A methionine projects from a helix of phosphoadenosine phosphosulfate reductase, and a 71-residue minibinder gathers several hydrophobic side chains around it. All the structures and binding effects described here are predicted by computation, and none has been measured in a laboratory.

Target sequence: MEVSINELKARQAWTLSQKIDHALGTIEAFVSRMGGPDKVYCSFSGGKDSTVLLHLCRFLFPDILAVFCSTGNEYPEIIQFVNQQRSNGVNIHIIRPKITPRQVWAKYGFPLVGKEAADKIHKIRYNPHSKTASTYMGNGYFCLSQKWRYLITEPYEVSPACCDKLKKAPFHEFERLTGRRPITGVMAAESKMRAGQWVRSGGCNVFGERAASRPLSIWTEADVWEYIARYHLQISEIYQKGAKRTGCMGCGFGAQFGDDKRFEILLREHPKCYKMVMDYQNNGITFREALRKALAVNGRYLPDEEPRNLFTL

Starting binder: SSMAFLELLAEKNPAFVKSLDPDQLLEVGDLFYDLDIDDPEEMVGILLDAIELIPNFDEKTPSEQVAALAN

Here is the predicted structure of the unmutated complex.
Amino acid sequence: MEVSINELKARQAWTLSQKIDHALGTIEAFVSRMGGPDKVYCSFSGGKDSTVLLHLCRFLFPDILAVFCSTGNEYPEIIQFVNQQRSNGVNIHIIRPKITPRQVWAKYGFPLVGKEAADKIHKIRYNPHSKTASTYMGNGYFCLSQKWRYLITEPYEVSPACCDKLKKAPFHEFERLTGRRPITGVMAAESKMRAGQWVRSGGCNVFGERAASRPLSIWTEADVWEYIARYHLQISEIYQKGAKRTGCMGCGFGAQFGDDKRFEILLREHPKCYKMVMDYQNNGITFREALRKALAVNGRYLPDEEPRNLFTL
Amino acid sequence: SSMAFLELLAEKNPAFVKSLDPDQLLEVGDLFYDLDIDDPEEMVGILLDAIELIPNFDEKTPSEQVAALAN
């Protein structure tokens, strides 16, 4: 099948009914090629997209296994929703990392700034005589930018390990132990990078060693909401509370950017979770203290530390 | 591997890479965080395909280009 950006755009303009038929055909083809429903699983985050995906999968395979990873960083509304679905007889298996969010941050460091900056800082700290570290400390294109170099000498660590240890590793271990391959609810419309991935992958189904299915690839946000309305699906209460997505509630990656509201929403809706995350420590330094400094690089504040006169204008 | 991605990107589209400052290059590398991809050839291919989605990409400032790729 020929795939392109133009084909993606054409399919994204299809009706919801055409997209449902396409998603069902995609799931059926993947399950058949993999050798039956016991060779796959539905990746279920408790978010709206994965809820729609699971509903489609269960239409074809009522007993299909869904897998939810309970990392310790989920919004309470997501945990409540997953438990409700299990109580209603949905076949959801829960996996857990061997390590908690507090332990990952205490051992490896905070998820601050971004993965690339964290990786560069780590290389500079622990392989300082390497050619790569010399490049990162230089003045070339690939250097660690000056505004983040203060992190090299801070007493705490900065690390991308949180997602690797809490999400990726549990799913990879589950796949290794069971031989099952994932069906996931990602959409090309989520970002330009997801759209590029769809084209690179040659469509919704990938086969071989890294086999995976992405049946909602051609769907849009509007299609997901229309499906929910059409079939009267229950979804997590977190969406009614202003969440746009249901990612990790304490992640500091990208929090320094101007329109990011994640900690404002967390403080408003779950002040105890906010306090818990802010009190996590690495090398005697709290996440609050480390995050405050990273936000200040871009002139930003934690939501409970903003000057009051900015809010009364 | 981040270095390998950026070196290959510079080979395939040197003008784009040269137009970016180090902060913007960090942001470009971070675009792949949620995709769980570490193969430089695959990463560059995905990025170049994503650029095709952005109308008038070459007419945008470097800051606008990075922001458009992130959306």

That methionine is the target's M193. The binder also reaches the target's aromatic pair Y141 and F142 and a charged stretch around E116. Each variant is compared with its parent, the best design so far.

The first variant combines D23Y and D36R. Binder D23, in helix 3, hydrogen-bonds to target S145 and forms a salt bridge with K147, while the loop residue D36 pairs with target K168. The modelled interface deteriorates sharply. The tyrosine rests against target S145, K147 and W148 without the polar bonds, and the arginine puts a positive charge beside K168. Losing both charge pairs probably explains the result.

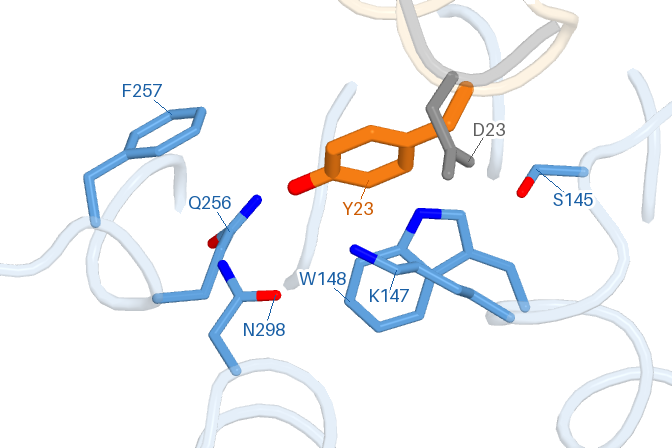
D23Y, with the old side chain in gray, the new one in orange and target residues, including S145, K147 and W148, in blue. Only one of the repeated predictions is pictured each time, with dashes for its possible hydrogen bonds; the description keeps to bonds found in a majority of the models.

Next come G29N and D34Q. Binder G29 only grazes target E116, and D34 hydrogen-bonds through its backbone to target R194. The pair is predicted to be very harmful. No reliable pose emerges, so there are no new contacts to explain the loss or assign it to either change.

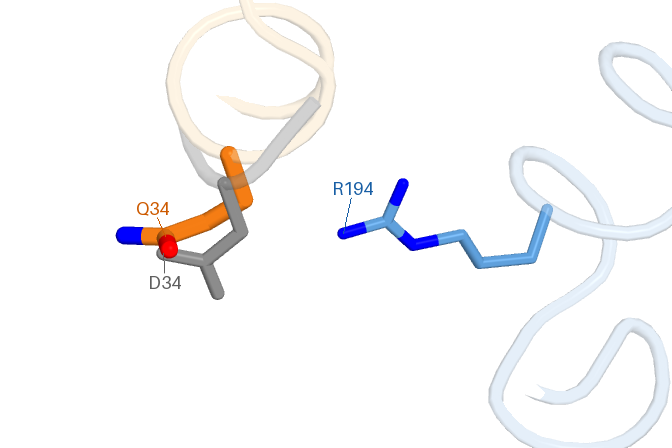
D34Q beside target R194.

A70G removes a methyl group from binder helix 5, where the alanine lightly brushes target S191. This is predicted to be harmless, though it offers no gain and is not kept. Glycine makes the same marginal contact, suggesting that the methyl contributes little.

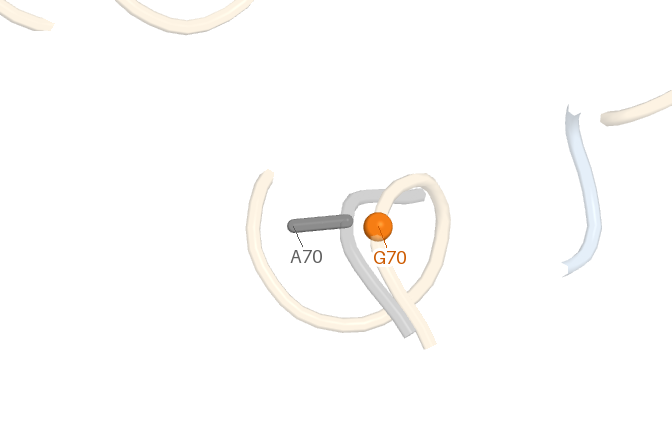
A70G, with no target residue near enough to draw.

L35M alters a binder loop residue lying against target M193, R194 and Q197. The modelled interface improves, and this variant becomes the parent. Methionine keeps the same partners, while binder L69 gains a contact with M193 and binder A50 loses one. A flexible, unbranched chain may settle more easily against this target helix.

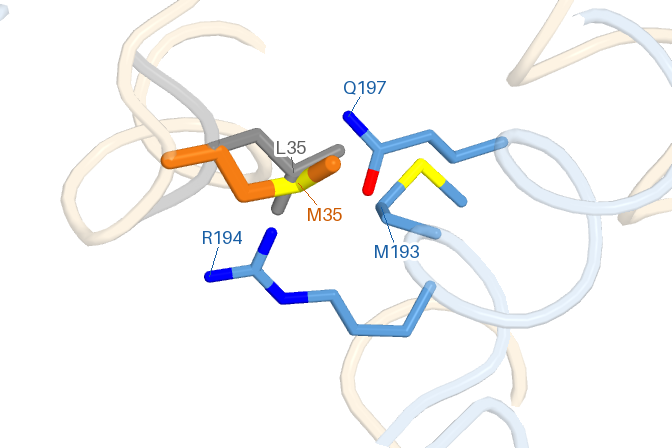
L35M among target M193, R194 and Q197.

In binder helix 4, I46Y replaces an isoleucine that touches target M193, G196, Q197 and R200. The result is a large predicted loss. Tyrosine retains the other partners but gives up M193, and a new salt bridge from binder D49 to target R200 does not compensate. The ring seems unable to fill the space beside the methionine as isoleucine does.

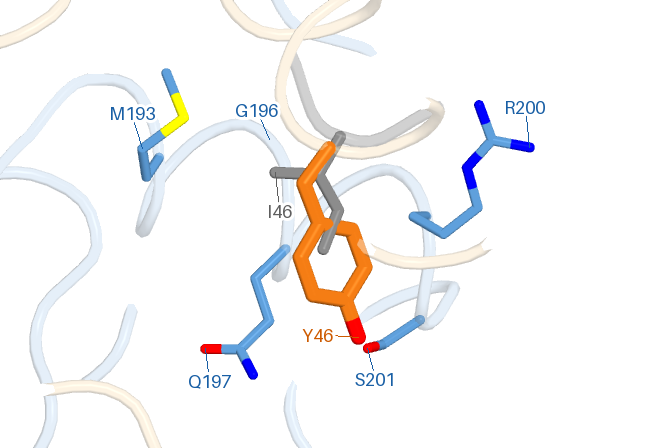
I46Y with target M193, G196, Q197 and R200.

L26D puts an acid in binder helix 3, where leucine lies against target E116, A117 and K120. It is predicted to improve binding and is carried forward. The aspartate forms a salt bridge with K120, which apparently outweighs repulsion from nearby E116. New hydrogen bonds from binder S2 and D23 to target D119 and W148, respectively, may also help.

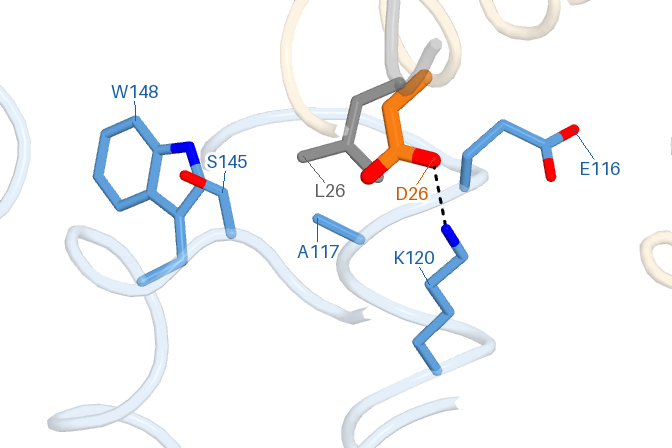
L26D near target E116, A117 and K120.

Its neighbor in the binder, L25, leans on target F142 and is changed in L25S. This is computed to be unfavorable. Serine hydrogen-bonds to the backbone of target Y141 but leaves the F142 ring, probably a poor exchange for hydrophobic packing.

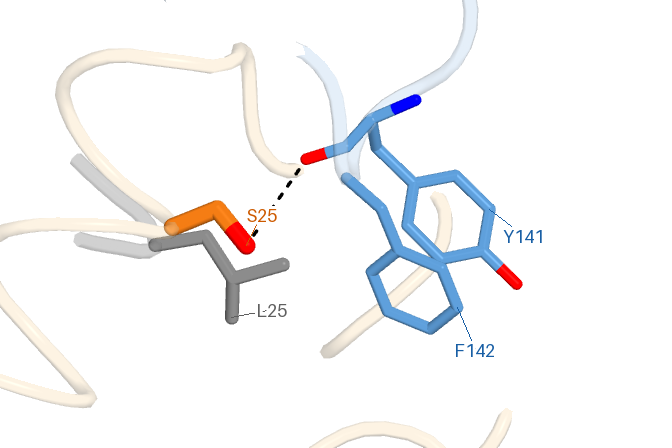
L25S beside target Y141 and F142.

F32P places proline at the end of binder helix 3, where phenylalanine contacts target M193. The change is predicted to impair binding. Proline scarcely reaches the methionine, so lost packing is the likely cause, and its constrained backbone may also disturb the helix.

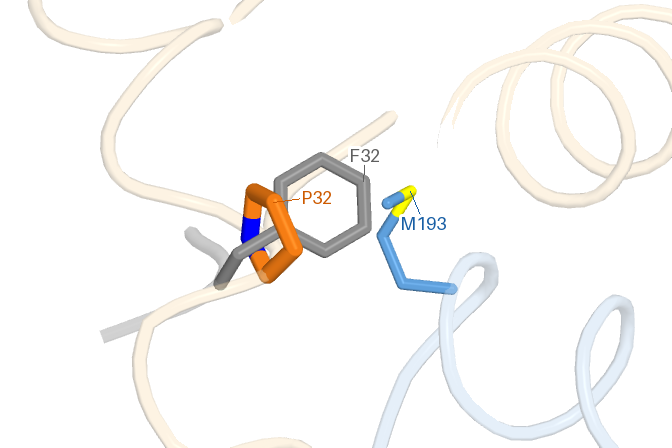
F32P next to target M193.

Another variant joins S2N with L31Y. Binder S2 hydrogen-bonds to target E116 and D119, and binder L31 touches target M193. Together the changes give a predicted loss. Asparagine keeps only the E116 bond, tyrosine still meets M193, and binder Y33 loses contact with target C163 and F253. Either the missing bond or the bulkier ring could be responsible.

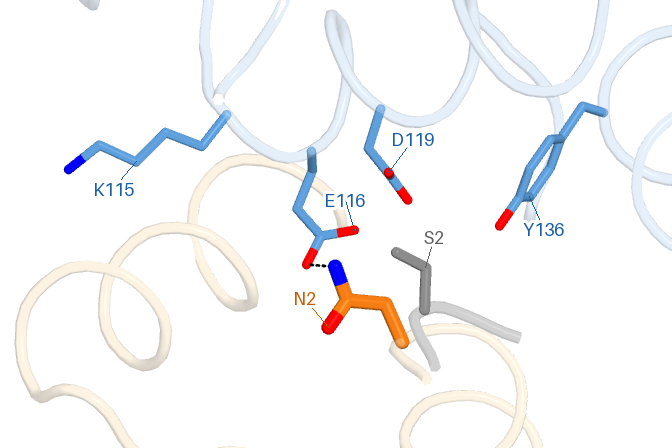
S2N with target K115, E116, D119 and Y136.

L6N and L53W act on separate patches: binder L6, in helix 1, touches target F142, while L53, in helix 4, touches target I5, K192 and A195. The combination is computed to be favorable, and both changes enter the parent. Asparagine stays against F142. Tryptophan spreads across target I5, A195, G196 and V199, and binder G45 and D49 gain polar bonds to target R200. A broad ring plausibly suits a surface lined by such small nonpolar residues, although this variant cannot separate the two changes.

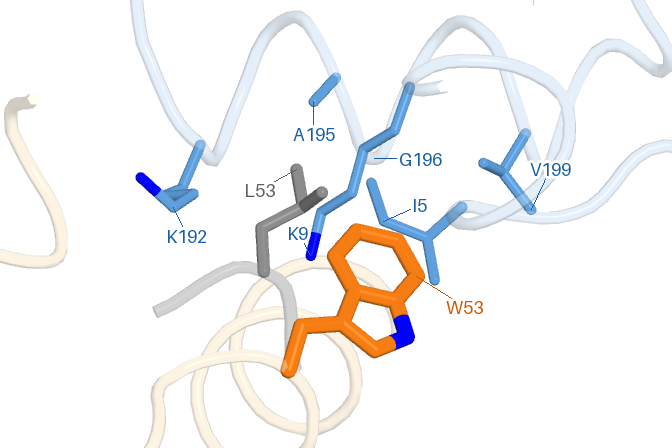
L53W with target I5, K192, A195, G196 and V199.

D34V and W53M then replace that tryptophan and the binder aspartate whose backbone bonds to target R194. The modelled interface deteriorates. Valine hardly contacts R194, and methionine keeps target I5 and A195 but misses G196 and V199. The lost bond, the reduced coverage or both may account for the decline.

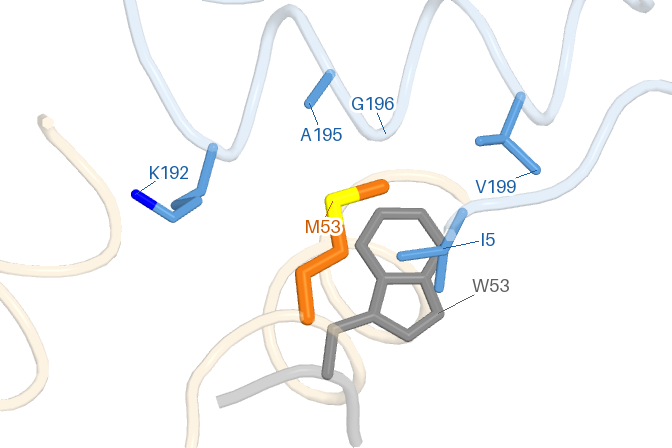
W53M with target I5, A195, G196 and V199.

N6V is paired with D26Y. In the parent, binder N6 touches target F142 and binder D26 pairs with target K120. This variant is predicted to impair binding severely. Valine still meets F142, while tyrosine contacts target E116, A117, K120 and L144 and bonds to the backbone of C143. The salt bridge is gone, a likely cost given the earlier L26D result, though valine may share the blame.

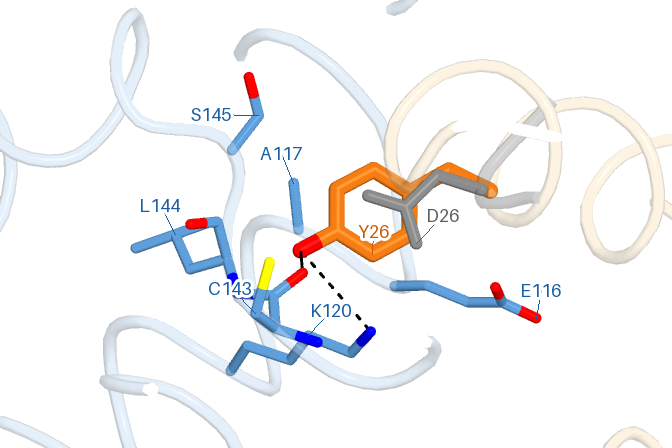
D26Y among target E116, A117, K120, C143 and L144.

L69K introduces a charge in binder helix 5, where leucine touches target M193 and shares a backbone hydrogen bond with K192. It is computed to be strongly unfavorable. The binder shifts its pose, and the lysine forms salt bridges with the target's D49 and E190. These apparently cannot repay the loss of the leucine's contacts and of others across the interface.

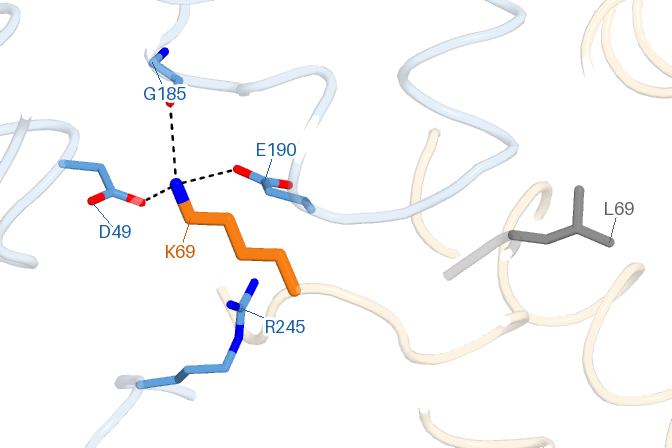
L69K, with the old binder laid onto the new pose, near target D49, E190 and R245.

S2N now returns alone, replacing the binder serine that bonds to target E116 and D119. Predicted binding is essentially unchanged, and the parent stays. Asparagine only skims target E116 and Y136, so those hydrogen bonds appear dispensable. This points toward L31Y as the trouble in the earlier pair, although the parent then was different.

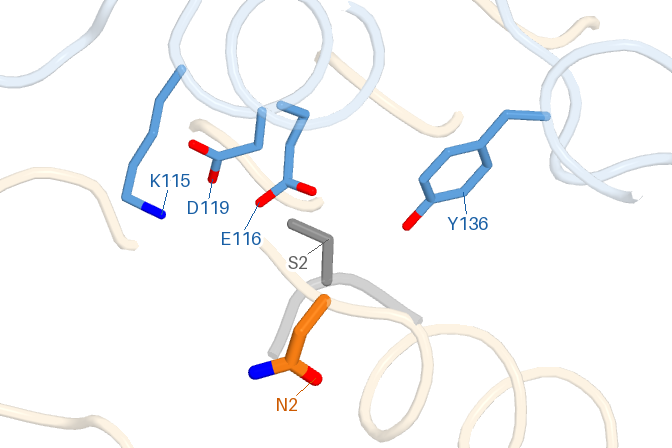
S2N near target E116, D119 and Y136.

A10Y enlarges a residue in binder helix 1 that touches target F142. The effect is computed to be neutral, and alanine is retained. Tyrosine reaches both Y141 and F142 on the target, and the contacts do not explain why this brings no benefit.

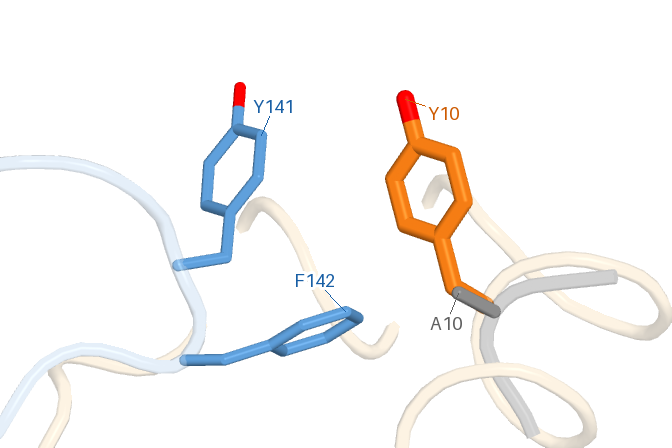
A10Y alongside target Y141 and F142.

With E27V, binder helix 3 gives up a glutamate that only just reaches target F257. The modelled interface holds steady, and the change is not adopted. Valine is just as loosely engaged, which suggests a peripheral position.

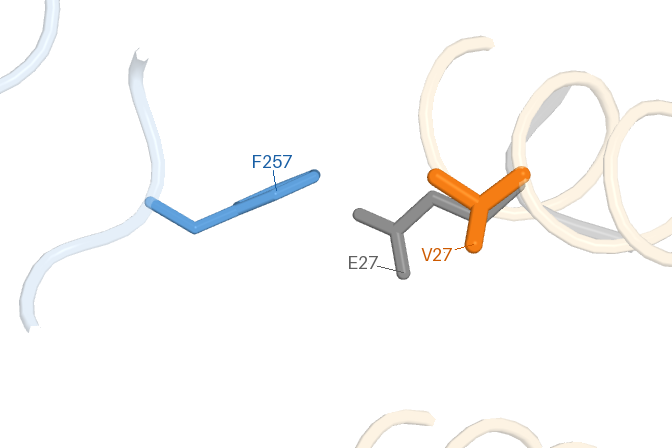
E27V near target F257.

N6S shortens the binder side chain resting on target F142. It is predicted to be harmless, without displacing the parent. Serine maintains the contact, so asparagine's amide seems unnecessary here.

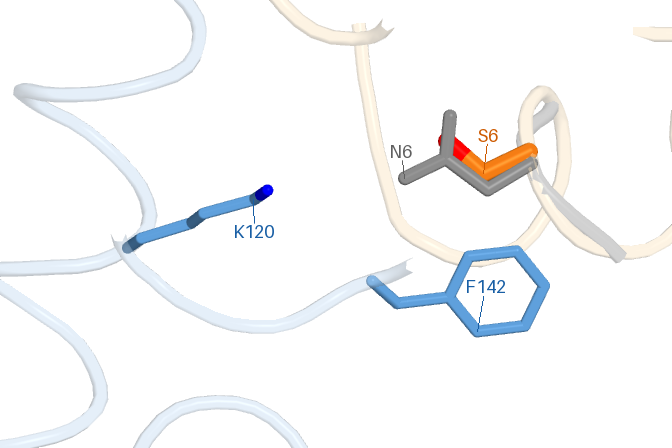
N6S with target K120 and F142.

The best design carries L6N, L26D, L35M and L53W. Its interface is confidently modelled, and it represents a large predicted gain over the starting binder.

Final binder: SSMAFNELLAEKNPAFVKSLDPDQLDEVGDLFYDMDIDDPEEMVGILLDAIEWIPNFDEKTPSEQVAALAN

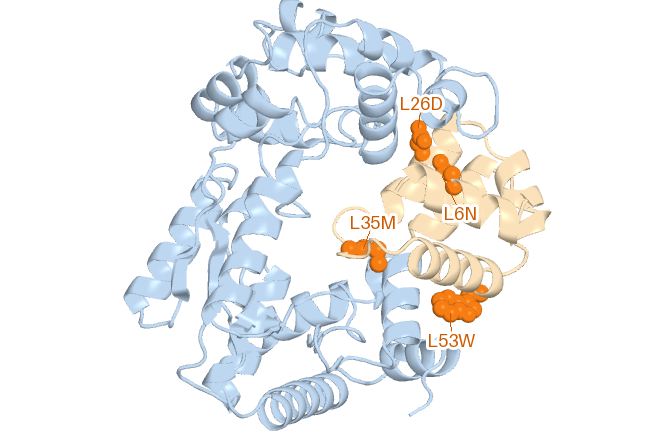
The final complex, with the target in pale blue, the binder in pale orange and side chains that differ from the start as orange spheres.

For this target, the predictions favor a close hydrophobic fit around M193, supplied by binder L31, F32, M35, I46, L47 and L69. Flexible methionine is preferred to leucine at binder position 35, whereas proline at 32, tyrosine at 46 and lysine at 69 all sacrifice contact with M193 and are best avoided. Tyrosine at 31 is also suspect. On the neighboring patch around target A195 and V199, the models lean toward tryptophan at binder position 53, though that evidence comes only from paired changes.

Across the rest of the site, the predictions favor a hydrophobic residue at binder position 25 against target F142 and an acid at 26 facing target K120. Paired changes also argue for keeping binder D23 opposite target K147, preserving the backbone bond from binder D34 to target R194, and avoiding a positive charge at binder position 36. Binder positions 2, 6, 10, 27 and 70 tolerate the single changes tried. Throughout, a new hydrogen bond or salt bridge is predicted to be a poor trade when the changed side chain gives up its packing against target M193 or F142.